Mutational analysis of a nanobody against TsaE

The target is the tRNA threonylcarbamoyladenosine biosynthesis protein TsaE, from unclassified Deltaproteobacteria: MQITTKSVAETQKFAAALAKKLKRGDIIALTGELGAGKTCLVQGLANGLHIKKKYYVNSPTFTILNIYEGGRYSVYHFDWYRLTSSGAAIDVGLEEYFDGDGISVIEWAEKFPDLLPKRTIWIKMEAVTKTKRKITYAI

The starting binder is a nanobody (VHH): DVQLVESGGGVVQPGGSLRLSCVASGYTVRFLLMGWYRQAPGKEREKVAHIVSPSVIFYADSAKGRFTISRDESKNTVYLQMNSLRPEDTAAYYCRAFRQETVETYWGQGTLVTVSS

The predicted pose of the binder on its target:
């Protein structure tokens, strides 16, 4: 399926609606170039899951993993951008989070696709213009 | 850099209990992904338990219901309370820390647990 959003607010609204369909243990793999809106989508997911407002959802590029609690599900927010090998991603932890009680969301998931189970929901984001995003997904 | 020192291993009878301690230095356990691993003779090292925060804890199936991981930030220490011990729990137990900022793994030297009559 594919949609085009015209603003940050539309991308976040789409993500909040997607969040209503999520179940415990779901895994979302985000792909797209830098600035394609991946973190904006995660902000919308967190909003739709009613994550506590004290959490500032930003890209965990530096920390690799941020955890947000207090909503319908905890969110395990990964960013694989800085990782140079699949061994490093394994060292952060995989099955602990994927088989846990929360929702896993991985930015730059295309770096190590073989680490992800077949149940993974892949979402591709592309910047069409400064404000428009094309979102491709299979849910 | 980060150094980990385990203690609390020993010899115990089946059904007994032990509490392992891992004292960290060089960095706060608050910002480390901390866990316990074990390695029985002739086997590969395996995960036992992992703590991210007081509310985000993971256990291997073999540990669930018998082992409890906890963290004391004031002592910079992570614990593994092991109850209802079995002979198959016999192993060297290792503390592991992962520092996300540097993508670095640190291991302690291990503490030996022997469960036998």

The site on TsaE combines hydrophobic residues (Ile64, Ile67, Leu83, Val92, Tyr97) with the acidic Glu69, Asp91 and Glu96. The binder's CDR2 faces Ile67, Glu69, Glu96 and Tyr97, while CDR3 meets the stretch from Thr63 to Leu65, along with Arg82, Leu83, Asp91 and Val92. Numbering is sequential along each chain and follows no antibody scheme.

All structures and outcomes here are computed predictions, untested by experiment. Each mutant is made from, and compared with, the best design so far, called the incumbent. Mutated residues belong to the binder, and the residues they contact to the target.

1. Valine 56, which rests against Ile67, is mutated to arginine, and glutamine 100, which hydrogen-bonds to the backbone of Thr63 and Leu65, to aspartate. The mutant is predicted to bind worse. It has no reliable pose, but aspartate is shorter and lacks the amide donor, so those backbone bonds plausibly suffer.

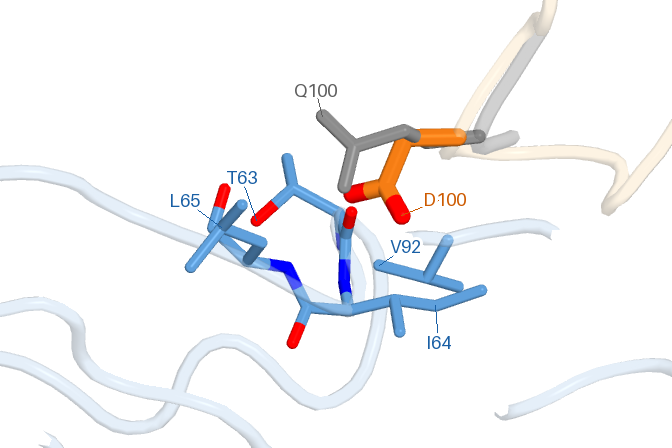
Glutamine 100 to aspartate, overlaid on the incumbent's pose near target Thr63 and Leu65, with the old side chain gray, the new one orange and target residues blue. Only one of the repeated predictions is pictured each time, with dashes for its possible hydrogen bonds; the text counts only contacts that most of the models share.

2. Valine 52 goes to isoleucine, glutamate 101 to aspartate and valine 103 to alanine. The valines touch Ile67 and Leu83 respectively, and the backbone of Glu101 bonds to Arg82. Predicted binding is weaker. The new contacts are uncertain, though alanine may be too small to cover Leu83.

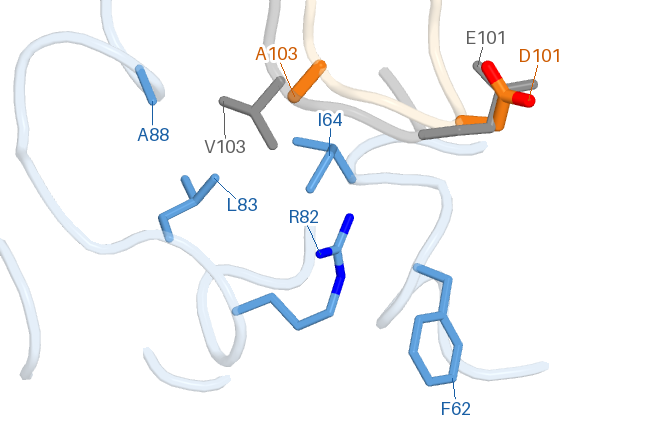
Valine 103 to alanine and glutamate 101 to aspartate, with target Ile64, Arg82 and Leu83.

3. In CDR3, arginine 96 changes to histidine, glutamate 101 to isoleucine and valine 103 to tryptophan. Arg96 forms a salt bridge with Asp91 and bonds to its backbone; the others meet Arg82 and Leu83. This mutant scores below the incumbent and cannot be placed with confidence. A short, mostly neutral histidine is unlikely to sustain the salt bridge.

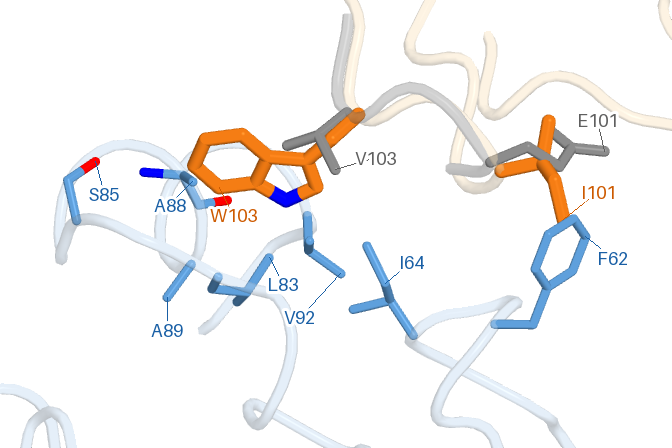
Valine 103 to tryptophan and glutamate 101 to isoleucine, overlaid on the incumbent's pose near target Ile64, Leu83 and Ala88.

4. Serine 53, which grazes Glu69, is mutated to lysine, and serine 55, which hydrogen-bonds to it, to tyrosine. Predicted binding weakens, and no dependable pose emerges. Although lysine complements the glutamate's charge, two large side chains may fit poorly here.

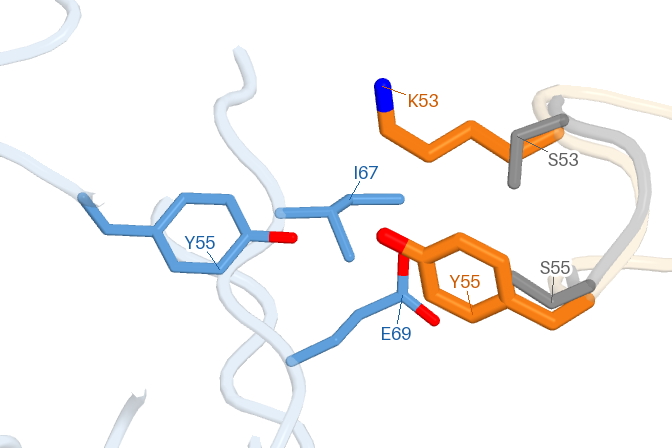
Serine 55 to tyrosine and serine 53 to lysine, overlaid on the incumbent's pose beside target Ile67 and Glu69.

5. Valine 52 to arginine, serine 55 to histidine and glutamine 100 to leucine alter the partners of Ile67, Glu69 and the backbone around Thr63. The mutant is predicted to bind worse, with its placement unresolved. Either a charge against hydrophobic Ile67 or the loss of hydrogen bonds could be responsible.

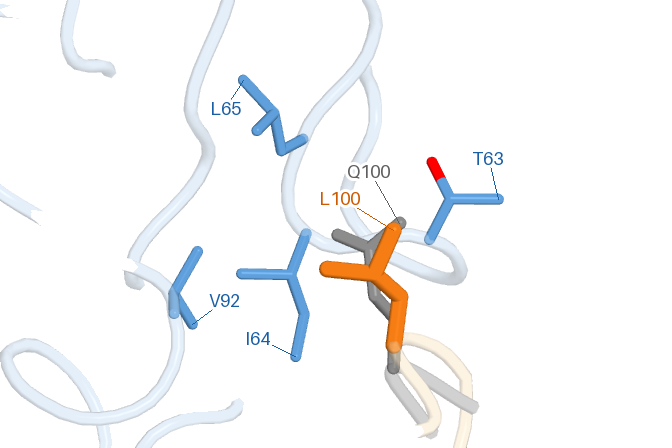
Glutamine 100 to leucine, overlaid on the incumbent's pose by target Thr63, Ile64 and Leu65.

6. Phenylalanine 58, lying against Glu96 and Tyr97, goes to histidine; glutamine 100, bonded to the target backbone, to alanine; and threonine 105, just reaching Asp91, to methionine. The result scores below the incumbent. No contacts can be trusted, but alanine cannot replace the amide's bonds, and histidine offers less hydrophobic surface.

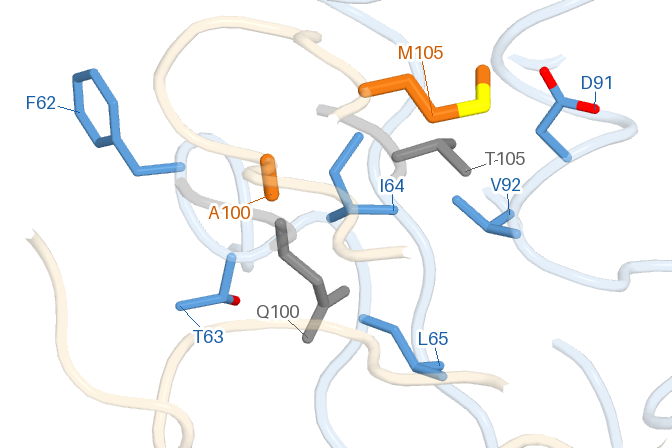
Glutamine 100 to alanine and threonine 105 to methionine, with target Thr63, Leu65 and Asp91.

7. Phenylalanine 58 changes to tyrosine, phenylalanine 98 to tryptophan and threonine 105 to alanine. Phe58 covers Glu96 and Tyr97, Phe98 covers Asp91 and Val92, and Thr105 grazes Asp91. Predicted binding is weaker, with no well-defined pose. The enlarged aromatics may not fit where the phenyl rings do.

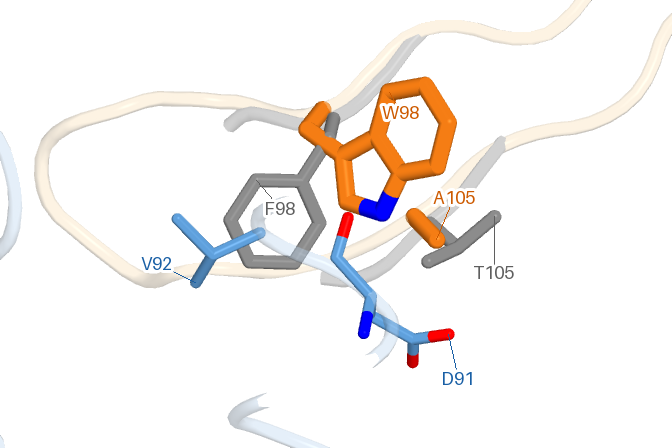
Phenylalanine 98 to tryptophan and threonine 105 to alanine, overlaid on the incumbent's pose at target Asp91 and Val92.

8. At the same contacts, phenylalanine 58 goes to tryptophan, phenylalanine 98 to histidine and threonine 105 to asparagine. The mutant is predicted to bind worse. Its geometry is uncertain, though a polar histidine is plausibly a poor partner for Val92.

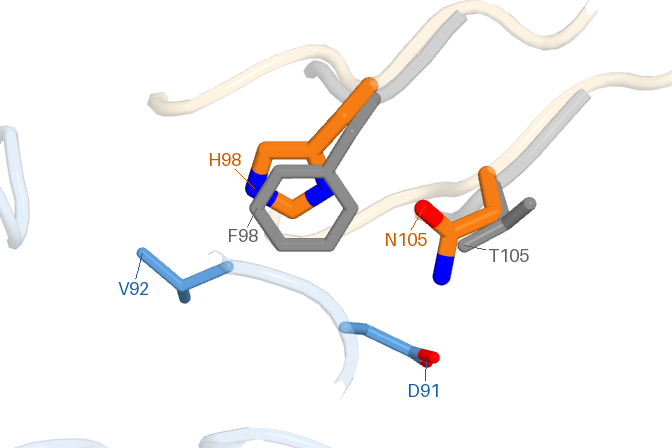
Phenylalanine 98 to histidine and threonine 105 to asparagine, overlaid on the incumbent's pose at target Asp91 and Val92.

9. Phenylalanine 58 to histidine, valine 103 to tryptophan and threonine 105 to histidine replace residues facing Tyr97, Leu83 and Asp91 respectively. This mutant scores below the incumbent, which is still the starting design. It too lacks a reliable pose. Tryptophan may crowd Leu83, but the mutations cannot be separated.

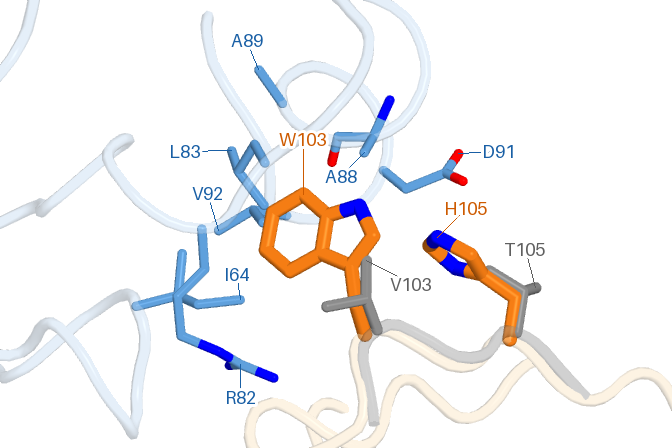
Valine 103 to tryptophan and threonine 105 to histidine, overlaid on the incumbent's pose near target Leu83 and Asp91.

10. Serine 53, at the edge of Glu69, is mutated to threonine, and valine 103, against Leu83, to isoleucine. Predicted binding is stronger, and both mutations are carried forward. Thr53 still only grazes Glu69, whereas Ile103 lies against Ile64 and Arg82, and binder Leu33 gains contact with Val92. A modestly longer aliphatic side chain probably fills this patch better, although threonine may contribute.

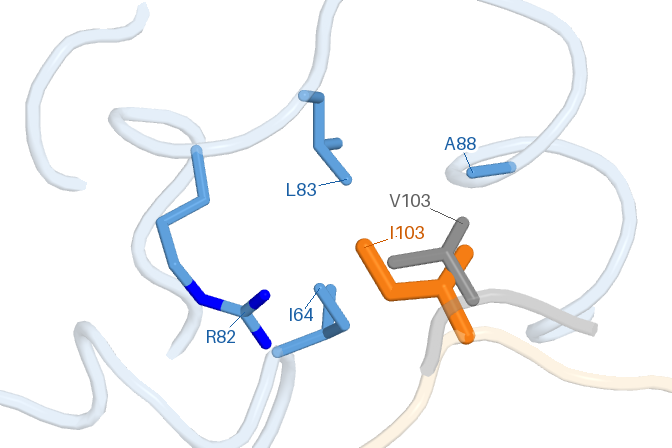
Valine 103 to isoleucine, with target Ile64, Arg82 and Leu83.

11. Histidine 50 goes to asparagine, valine 52 to proline and glutamate 101 to aspartate. In the incumbent, His50 touches Glu96, Val52 touches Ile67 and Tyr97, and the Glu101 backbone bonds to Arg82. The mutant is predicted to bind far better and becomes the incumbent. Asn50 hydrogen-bonds to Glu96, while Pro52 and Asp101 keep their predecessors' contacts. Binder Thr53 replaces Val56 against Ile67, and binder Lys47 loses its packing with Glu96. The new bond and a proline-stiffened CDR2 are plausible causes; Asp101, also present in mutant 2, is a less obvious one.

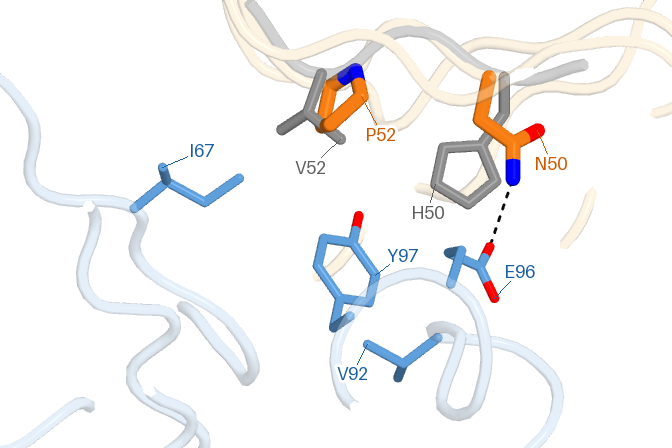
Valine 52 to proline and histidine 50 to asparagine, with target Ile67, Glu96 and Tyr97.

12. Serine 55, bonded to Glu69, changes to tyrosine, and phenylalanine 58, over Glu96 and Tyr97, to methionine. Predicted binding is much weaker. Tyr55 touches Glu69 without the hydrogen bond, and Met58 keeps the ring's partners and adds Tyr76. Binder Lys47 again lies against Glu96, and binder Gln100 shifts a bond from the backbone of Ile64 to that of Thr63. The added contacts apparently cannot offset losing the serine's bond, the rigid ring, or both.

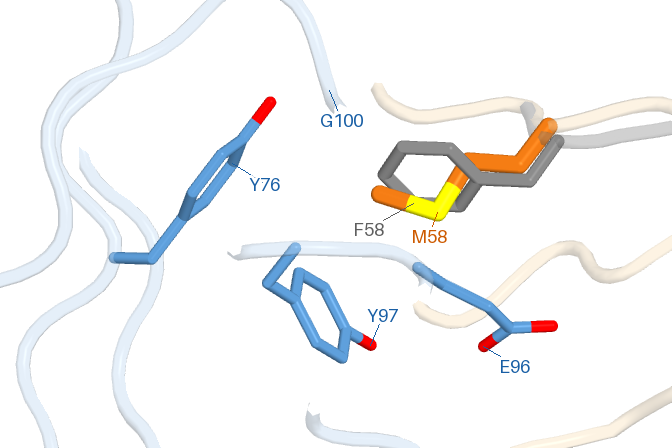
Phenylalanine 58 to methionine, with target Tyr76, Glu96 and Tyr97.

13. Phenylalanine 98, against Asp91 and Val92, is mutated to leucine, and aspartate 101, whose backbone bonds to Arg82, to alanine. The mutant scores below the incumbent. Both new residues retain those contacts, but binder Gln100 trades its bond to the Ile64 backbone for one to Thr63, and loses its packing with Leu65 and a bond to Arg82. The cost may therefore be indirect, through a rearranged CDR3.

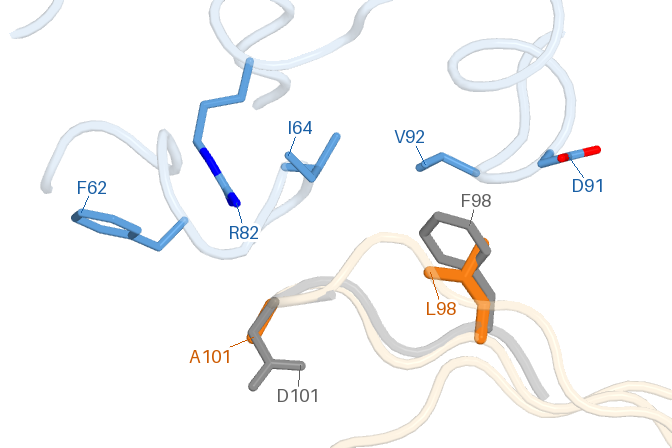
Phenylalanine 98 to leucine and aspartate 101 to alanine, with target Arg82, Asp91 and Val92.

14. Asparagine 50, bonded to Glu96, goes to alanine, and proline 52, against Ile67 and Tyr97, to isoleucine. The mutant is predicted to bind far worse and has no trustworthy pose. Alanine cannot bond to Glu96 through its side chain and isoleucine releases the backbone constraint, suggesting that at least one of these features matters.

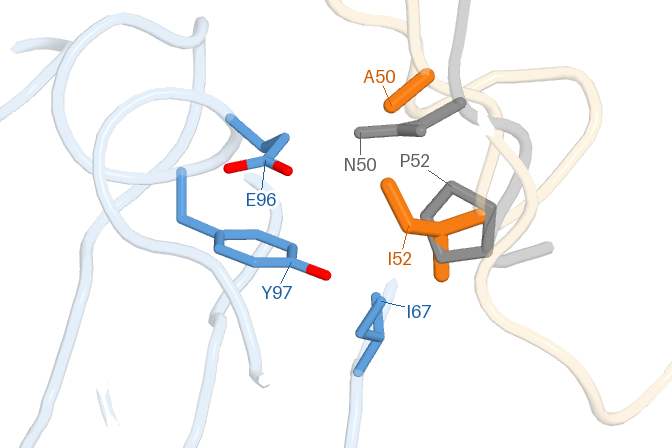
Proline 52 to isoleucine and asparagine 50 to alanine, with target Ile67, Glu96 and Tyr97.

15. Threonine 28, a CDR1 residue without consistent target contact, changes to proline, and threonine 105, grazing Asp91, to valine. Predicted binding is stronger, and both are kept. Val105 settles against Asp91, while Pro28 makes no lasting contact. Elsewhere in the binder, Arg96 regains its salt bridge with Asp91, Lys47 leans on Glu96 and Phe58 reaches Tyr76. Valine may seat CDR3 more closely, though an effect of proline on CDR1 cannot be excluded.

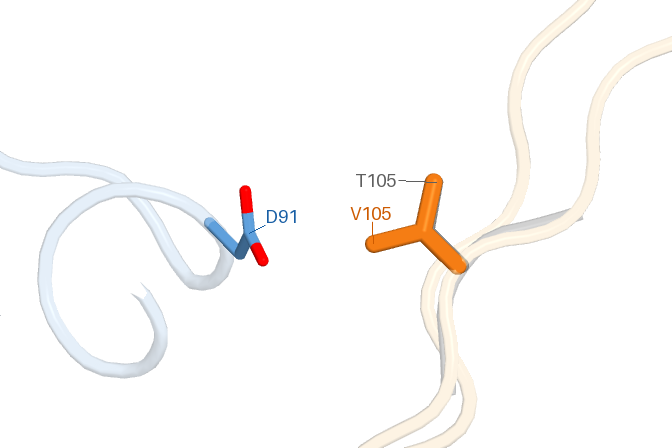
Threonine 105 to valine, with target Asp91.

The best design overall is mutant 15, which has a confidently modelled interface and is predicted to bind far better than the start. It carries Pro28, Asn50, Pro52, Thr53, Asp101, Ile103 and Val105: DVQLVESGGGVVQPGGSLRLSCVASGYPVRFLLMGWYRQAPGKEREKVANIPTPSVIFYADSAKGRFTISRDESKNTVYLQMNSLRPEDTAAYYCRAFRQDTIEVYWGQGTLVTVSS

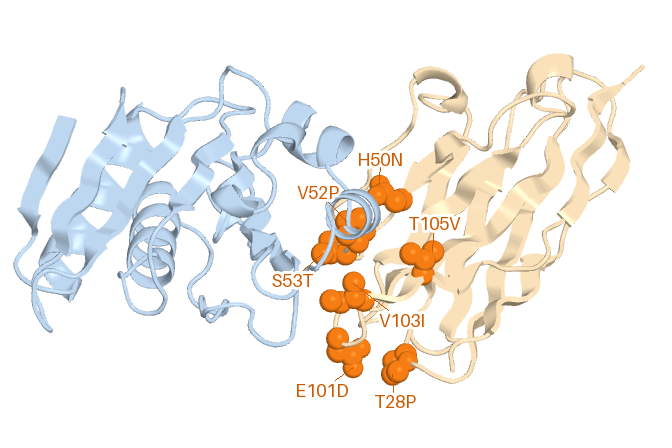
The final complex, with the target pale blue, the binder pale orange and side chains that differ from the start as orange spheres.

The predictions favor a binder that gives each of the site's acids a polar partner: Thr53 and Ser55 for Glu69, Asn50 and framework Lys47 for Glu96, and Arg96 for Asp91. They also favor glutamine at binder position 100, where it bonds to the target backbone. Position 101 meets Arg82 through its own backbone, so its side-chain preference is less clear.

For packing, they favor compact nonpolar residues, with Pro52 on Ile67 and Tyr97, Ile103 among Ile64, Arg82 and Leu83, and Val105 against Asp91, together with phenylalanines at 58 and 98. They disfavor aromatic bulk at 55, alanine or tryptophan at 103, and replacement of either phenylalanine, Arg96, Gln100 or the Asn50 and Pro52 pair. Since every mutant combines mutations, each preference is an inference rather than an isolated effect.